Target: outer membrane protein from Haliea, possibly one domain of it: MKNASIIKRSALVLAILGQAHIANAEDWTGSVALGLGSKELDSRLWQRADEQDSISLIADIGKASWPVSIAVDLHGTGIDKSDSADPYEGYTAELHLGVRRAWDIGGSGFQFYAGGGLAFGYAETKFGANPELSGDGRGTGYWAGLGLRYRINQQFSVGTDFRYADFNIKHIDDSDTSGSRQFSITATYHW
Starting binder, a 65-residue minibinder: LLERVRERLSVAETLAAIFETFHRVFREYFASKDGDGSPGSVIRFVARFLAELVDELERRVERAQ

Here is the predicted structure of the unmutated complex.
């Protein structure tokens, strides 16, 4: 359970995921990014929890000959004011599956990318003073995203990711869909 | 483990393990006092997620035999 053991296991998982998806062909490519940012959600459904901090893991798998890569992205967001005089919290966890394509911008080191697909998620809110506004639910929907990144070297990039997702949440409120916008700064490892 | 995951688990089962583990570990991170978004806490979260994913994949591979 110590940090060194966690780091060793973490490196093993990244190698496993890369190999499993690439099937050990040298013409396979991939990347994984860590994103940090914020997410804006619909205030009508989320009330005070409509702006949340985000952590994302953004992965691409494919071949150089493919017109797009396969996108497997994980997003966690939350806000926790449970220690305040008017306590509340909000939380989401989402899986984004789909395709993504990147374009190099004129040999500048910059890349633009765009993608979209299906989204699966879980959402939760809690309001201490207004328990009737609290709820949780699971949903499905779609996502679309774009980003700009700069290739620092052959293995690393830094950049930004802008993302939209729209969910139908069956158990919280079936009168409205829940749309969201997310902005992140990213660091990407490429292989 | 990689060969056993590829041999014993479908793509759908693997994605489910990934998302369910992410959901659980992120919820624990969000609920903890360490979950303040600092660079150190984020690195610890990512490391914890990956370690837990290895454990979950091992469990699912063993059940699939």
């Amino acid at each position: 359970m110590k940090n060194a053991s966690i780091i060793k296991r973490s490196a093993l998982v990244l190698a496993i995921l890369g190999q499993a998806h690439i099937a050990n062909a040298e013409d396979w490519t991939g990347s994984v990014a860590l994103g940090l940012g914020s997410k804006e959600l619909d205030s009508r459904l989320w009330q005070r929890a409509d702006e949340q901090d985000s952590i994302s893991l953004i992965a691409d798998i494919g071949k150089a000959s493919w017109p797009v890569s396969i996108a497997v992205d994980l997003h966690g967001t939350g806000i926790d004011k449970s220690d305040s005089a008017d306590p509340y919290e909000g939380y989401t966890a989402e899986l984004h599956l789909g395709v993504r394509r990147a374009w190099d911008i004129g040999g500048s080191g910059f890349q633009f990318y765009a993608g979209g697909g299906l989204a699966f998620g879980y959402a939760e809110t809690k309001f201490g003073a207004n328990p009737e506004l609290s709820g949780d639910g699971r949903g499905t929907g779609y996502w679309a995203g774009l980003g700009l990144r700069y290739r620092i070297n052959q293995q690393f990039s830094v950049g930004t990711d802008f993302r939209y997702a729209d969910f139908n949440i069956k158990h919280i409120d079936d009168s409205d869909t829940s749309g969201s916008r997310q902005f992140s700064i990213t660091a990407t490892y490429h292989w | 483990l990689l060969e056993r995951v590829r041999e014993r688990l479908s793509v759908a089962e693997t994605l489910a393990a990934i998302f369910e583990t992410f959901h659980r570990v992120f919820r624990e991170y969000f609920a903890s006092k360490d979950g303040d978004g600092s660079p150190g806490s984020v690195i610890r979260f990512v490391a914890r997620f990956l370690a837990e994913l290895v454990d979950e994949l091992e469990r699912r591979v063993e059940r699939a035999q």
The structures are models, and every verdict on binding reflects computed interface quality, with no laboratory test behind it.

## Variant 1: position 2

The edit is arginine in place of Leu2. Leu2 lies on the binder's first helix and rests against the target's Ile16. The variant scores far below the starting design, which stays the running best. The model gives Arg2 no dependable placement, so its contacts cannot be read. A likely reason is that a charged side chain is a poor partner for the greasy Ile16.

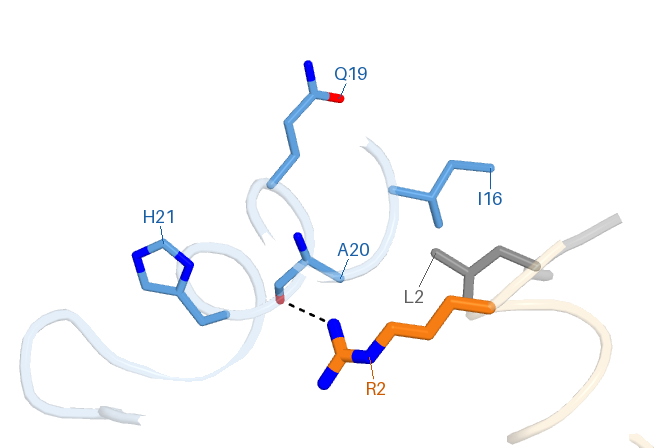
Arginine in place of Leu2, with the old side chain in gray, the new one in orange and the target's Ile16, Gln19, Ala20 and His21 in blue. Each close-up shows one of several predicted models, with close polar atoms joined by dashes; the text goes by what most predictions agree on, which may be fewer bonds.

## Variant 2: positions 19 and 26

Two edits come together on the second helix: isoleucine in place of Phe19 and methionine in place of Phe26. Phe19 packs against the target's Ala93, Glu94 and Leu95; Phe26 covers Gly76, Thr77 and Tyr91. The pair is disfavored by the calculation, and neither edit is kept. Ile19 still reaches the same three residues, while Met26 touches Gly76 and Ala93. Nearby, the binder's His23 loses its hydrogen bond to Tyr91. Both new side chains lack an aromatic ring, which may weaken the packing, but the two effects cannot be separated.

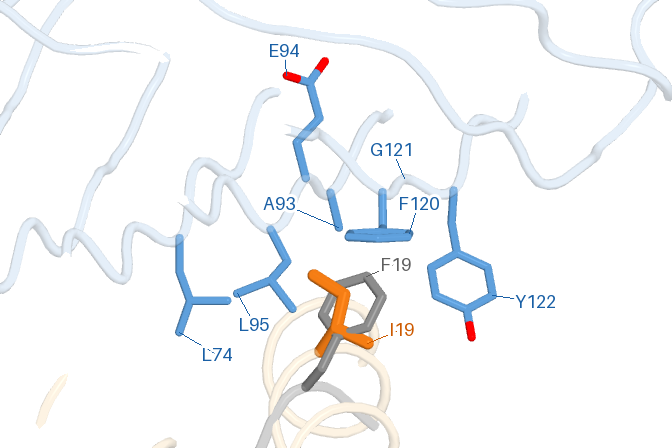
Isoleucine in place of Phe19, near the target's Leu74, Ala93, Glu94, Leu95, Phe120, Gly121 and Tyr122.

## Variant 3: position 42

Here isoleucine takes the place of Val42. This valine, on the third helix, sits among the target's Leu34, Leu36 and Ile55. The modelled interface deteriorates, and valine is retained. No trustworthy pose emerges for Ile42. The two side chains are equally greasy, so the extra bulk of isoleucine is the likelier problem, perhaps because the space is tight.

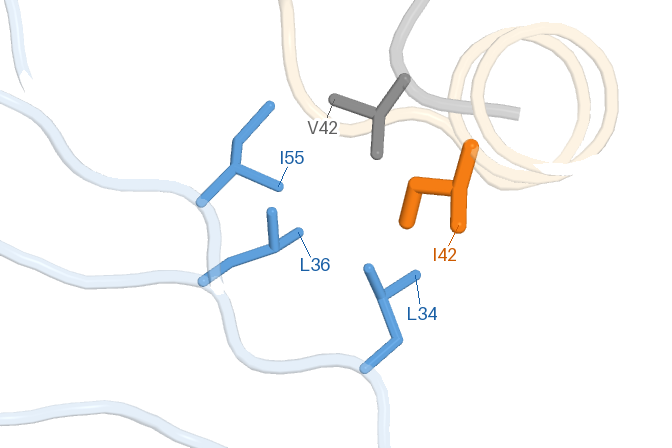
Isoleucine in place of Val42, beside the target's Leu34, Leu36 and Ile55.

## Variant 4: positions 1, 19 and 29

Three edits are made at once: phenylalanine in place of Leu1, alanine in place of Phe19 and asparagine in place of Tyr29. Leu1 only grazes the target's Ile16, Phe19 packs against Ala93, Glu94 and Leu95, and Tyr29 lies on Ile55. Together they are predicted to impair binding severely, and none is carried forward. The model places none of the new side chains reliably. Alanine and asparagine both offer less surface than the aromatic residues they replace, a plausible cause, though the edits' shares are unknown.

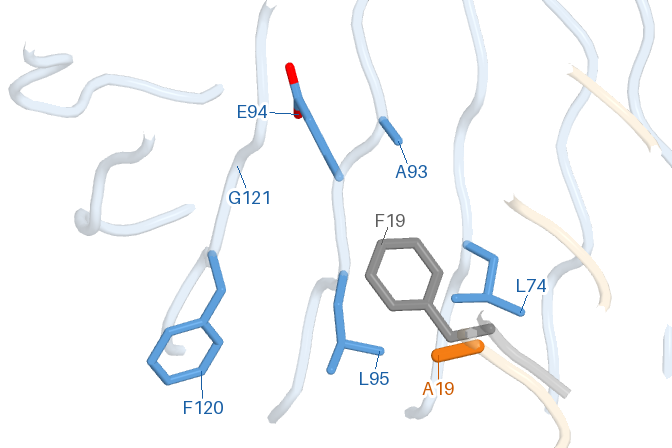
Alanine in place of Phe19, near the target's Leu74, Ala93, Glu94, Leu95, Phe120 and Gly121.

## Variant 5: position 47

The edit is glutamate in place of Ala47. On the third helix, Ala47 touches the target's Ile6. This variant scores above the starting design and becomes the running best, so Glu47 is carried forward. Glu47 keeps the contact with Ile6. Elsewhere, the binder's Leu2 gains Ala15, while Val11 and Thr14 both reach His21, Thr14 through a hydrogen bond. The longer side chain may simply suit this position better than alanine's small one.

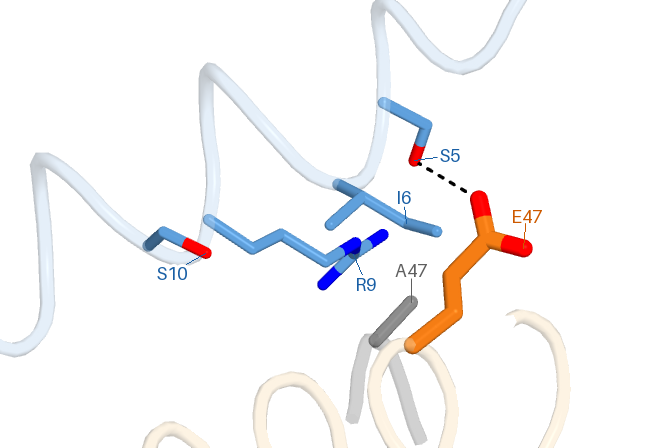
Glutamate in place of Ala47, near the target's Ser5, Ile6, Arg9 and Ser10.

## Variant 6: position 23

Tryptophan is put in place of His23. In the running best, His23 hydrogen-bonds to the target's Tyr91 through both its backbone and its side chain, and packs against Tyr91, Ala93 and Tyr122. The modelled interface deteriorates sharply, and histidine stays. Trp23 has no confident position in the model. Tryptophan is much larger than histidine, so crowding is a reasonable inference.

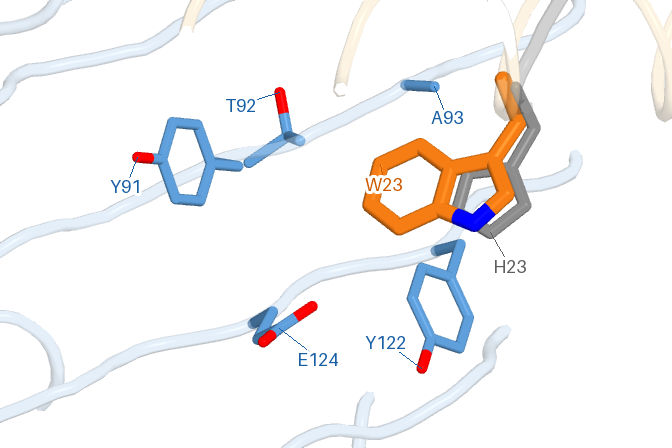
Tryptophan in place of His23, near the target's Tyr91, Thr92, Ala93, Tyr122 and Glu124.

## Variant 7: position 47 again

Arginine now stands in place of Glu47, which touches the target's Ile6. The calculation finds next to no difference, and the running best keeps its glutamate. Arg47 makes no lasting contact with the target, and the contacts of Val11 and Thr14 with His21 disappear, while Phe19 gains Tyr122. Since opposite charges score alike, the sign of the charge seems to matter little here.

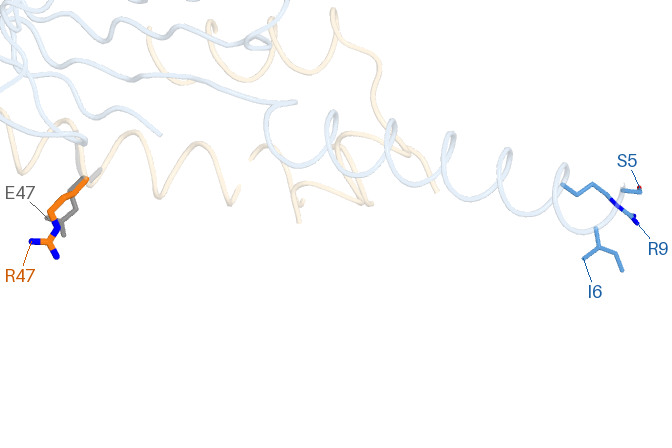
Arginine in place of Glu47, near the target's Ser5, Ile6 and Arg9.

## Variant 8: position 19 alone

Asparagine replaces Phe19, the residue packed on the target's Ala93, Glu94 and Leu95. Nothing else changes. The variant scores far below the running best, which remains unchanged. Asn19 cannot be placed with confidence. A smaller, polar side chain probably cannot replace the broad greasy surface of phenylalanine; this time the loss belongs to position 19 alone.

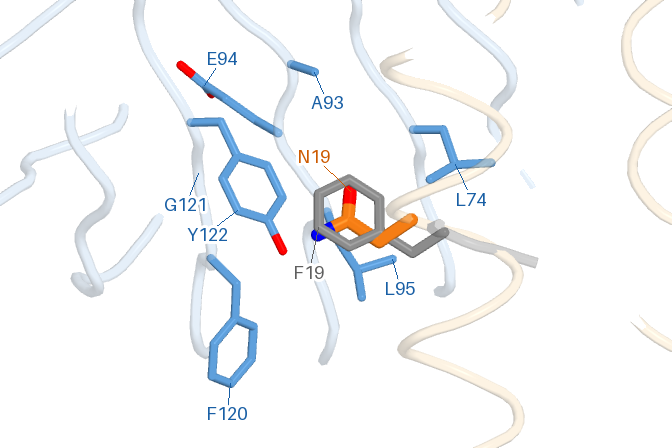
Asparagine in place of Phe19, near the target's Leu74, Ala93, Glu94, Leu95, Phe120, Gly121 and Tyr122.

## Variant 9: positions 18, 30 and 47

This variant combines tryptophan in place of Ile18, leucine in place of Phe30 and arginine in place of Glu47. Ile18 packs against the target's Leu17 and Leu74; Phe30 spans Gly78, Ile79, Asp80 and Tyr91; Glu47 touches Ile6. The combination is strongly disfavored by the calculation, and all three edits are dropped. No reliable contacts can be read for any of them. Arginine at 47 was neutral by itself, so suspicion falls on the other two, where a side chain grows at 18 and an aromatic ring is lost at 30.

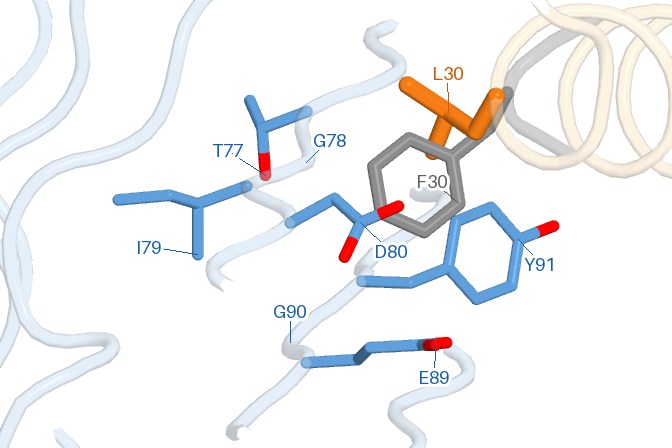
Leucine in place of Phe30, near the target's Thr77, Gly78, Ile79, Asp80, Glu89, Gly90 and Tyr91.

## Variant 10: positions 31 and 51

Two alanines are exchanged: arginine in place of Ala31, at the end of the second helix, and glutamate in place of Ala51, on the third. Ala31 has no steady contact with the target, and Ala51 only brushes Arg9. The pair is predicted to improve binding, and both edits join the running best. Arg31 forms salt bridges with Glu89 and Glu124, despite lying close to the like-charged Lys126, and Glu51 packs against Arg9. Pairing opposite charges is the likely benefit, though neither edit was tried alone.

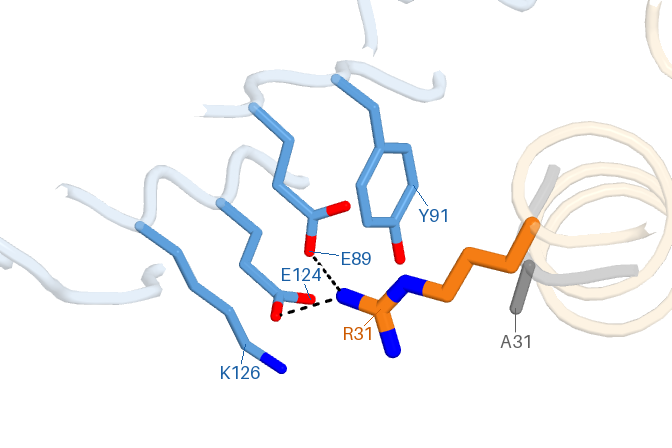
Arginine in place of Ala31, near the target's Glu89, Tyr91, Glu124 and Lys126.

## Variant 11: positions 19, 22 and 47

Histidine in place of Phe19, threonine in place of Phe22 and glutamine in place of Glu47 are tried together. Phe19 holds the target's Ala93, Glu94 and Leu95, Phe22 covers Leu74, His75 and Gly76, and Glu47 meets Ile6. The variant falls far below the running best, which is left as it was. None of the three new residues has a dependable pose. Two greasy rings give way to more polar side chains, which probably hurts, but the shares cannot be divided.

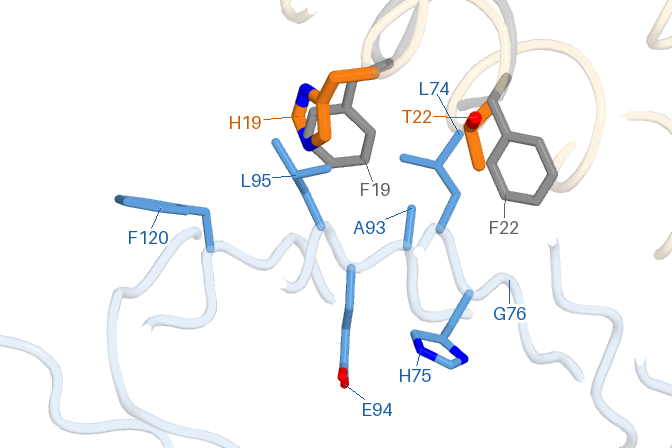
Histidine in place of Phe19 and threonine in place of Phe22, near the target's Leu74, His75, Gly76, Ala93, Glu94, Leu95 and Phe120.

## Variant 12: position 2 again

Isoleucine is placed where Leu2 packs against the target's Ala15 and Ile16. The score is essentially unchanged, and leucine stays in the running best. Ile2 keeps Ile16 but gives up Ala15. The two side chains are similar in size and equally nonpolar, which probably explains the tie.

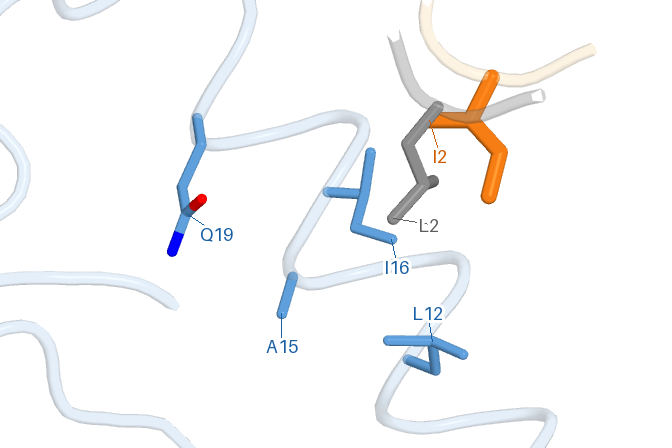
Isoleucine in place of Leu2, near the target's Leu12, Ala15, Ile16 and Gln19.

## Variant 13: positions 6, 27 and 29

The edits are lysine in place of Arg6, methionine in place of Arg27 and lysine in place of Tyr29. Arg6 has only a glancing contact with the target's Gln19; Arg27 packs on Tyr91 and Tyr29 on Ile55. Binding is predicted to be heavily impaired, and the running best stands. Yet Met27 and Lys29 keep those partners, and the binder's Lys33 even gains a hydrogen bond to Ser82. Lys6 loses its faint contact, and Leu2 loses Ala15. These modest changes do not account for so large a drop.

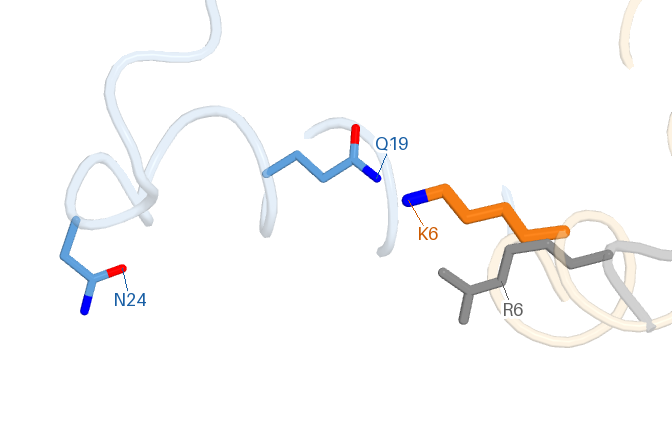
Lysine in place of Arg6, near the target's Gln19 and Asn24.

## Variant 14: positions 29, 31 and 45

Histidine in place of Tyr29, lysine in place of Arg31 and histidine in place of Phe45 arrive together. Tyr29 and Phe45 both pack on the target's Ile55, and Arg31 bridges Glu89 and Glu124. The calculation strongly disfavors the set, and none of it is kept. His29 still touches Ile55, Lys31 keeps only Glu89, and His45 has no steady partner. Phe26 also loses Gly76, Thr77 and Tyr91, while Phe22 gains Leu57 and Phe30 gains Asp53 and Ile55. The lost salt bridge may contribute, but no single edit can be blamed.

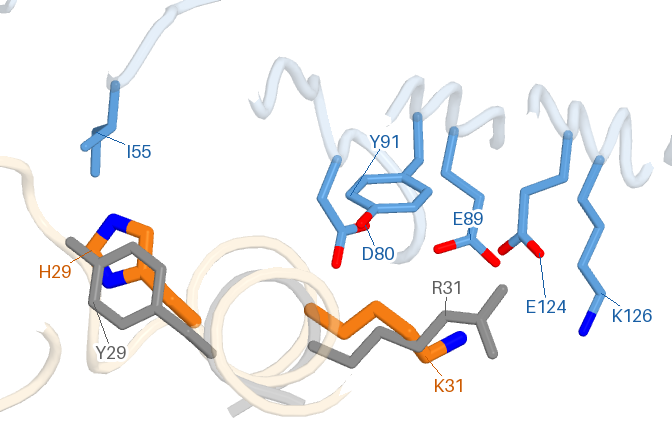
Lysine in place of Arg31 and histidine in place of Tyr29, near the target's Ile55, Asp80, Glu89, Tyr91, Glu124 and Lys126.

## Variant 15: positions 14, 39 and 45

Three more edits are combined: valine in place of Thr14, isoleucine in place of Pro39 and arginine in place of Phe45. Thr14 and Pro39 have no steady contact with the target; Phe45 packs on Ile55. The modelled interface improves, and all three edits enter the running best. Val14 and Arg45 make no lasting contact, and Ile39 just grazes Leu36. Phe19 gains Gly121, Phe22 gains Leu57 and Phe30 gains Ile55, while Phe26 again gives up Gly76, Thr77 and Tyr91. That loss therefore need not be ruinous. The gain may come from the resettled phenylalanines, but the contacts do not show which edit matters.

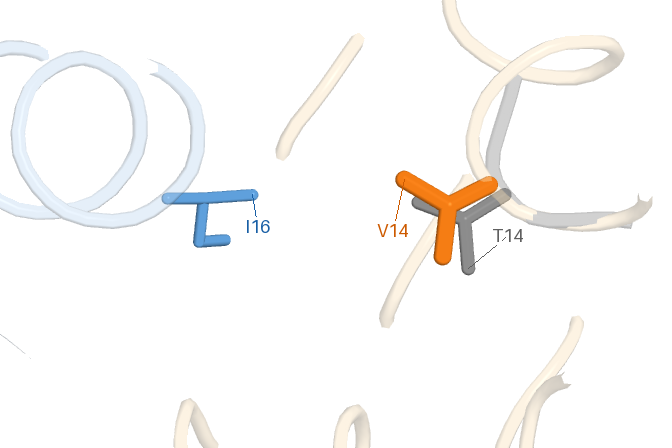
Valine in place of Thr14, near the target's Ile16.

## Variant 16: positions 19 and 42

Asparagine in place of Phe19 is paired with leucine in place of Val42. Phe19 now packs on the target's Ala93, Glu94, Leu95 and Gly121, and Val42 on Leu34, Leu36 and Ile55. The variant scores far below the running best, which keeps both original residues. Neither new side chain settles in a reliable pose. Asparagine was already costly alone, so it probably accounts for much of the fall; the effect of Leu42 remains unclear.

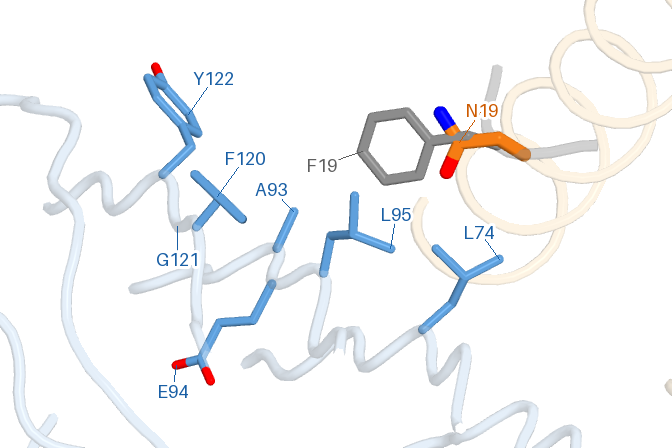
Asparagine in place of Phe19, near the target's Leu74, Ala93, Glu94, Leu95, Phe120, Gly121 and Tyr122.

## Variant 17: position 50

Histidine is tried in place of Leu50, a third-helix residue that packs against the target's Val13. The variant is predicted to impair binding, and leucine is retained. His50 touches Ile16 instead of Val13. Phe30 gains Ser54 and Arg31 gains Tyr91, but His23 loses its hydrogen bonds and packing with Tyr91. A more polar side chain is probably less at home among these greasy residues.

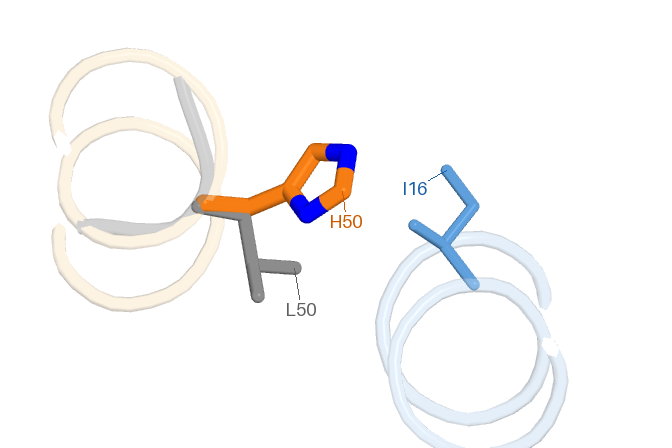
Histidine in place of Leu50 near the target's Ile16, with the old binder laid onto the new pose.

## What the predictions favor

The overall best is the design reached at variant 15, with Val14, Arg31, Ile39, Arg45, Glu47 and Glu51. It scores far above the starting design.

Final binder: LLERVRERLSVAEVLAAIFETFHRVFREYFRSKDGDGSIGSVIRRVERFLEELVDELERRVERAQ

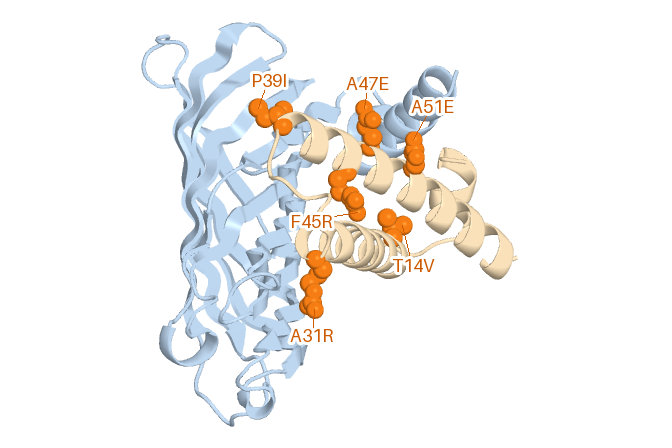
The whole final complex, with the target in pale blue, the binder in pale orange and the side chains that differ from the start as orange spheres.

This target appears to want a greasy core with charges around it. Position 19 is the clearest case: keep phenylalanine against Ala93, Glu94 and Leu95, and avoid asparagine. Isoleucine, alanine and histidine also fared badly there, though always alongside other edits. Position 23 favors histidine, which bonds to Tyr91, over bulky tryptophan. Position 42 favors compact valine over isoleucine. Position 2 accepts leucine or isoleucine but not arginine, and position 50 prefers leucine to histidine.

Phe22, Tyr29 and Phe30 also make broad contacts and are best kept, but they were changed only in groups, so their individual worth is unproven. At the rim, Arg31 facing Glu89 and Glu124, and Glu51 facing Arg9, came in together with a gain. Position 47 does better with glutamate than alanine, and arginine serves about as well. Position 45 can accept arginine, at least beside Val14 and Ile39. The main things to avoid are polar or charged side chains in the greasy core and added bulk where the fit seems close.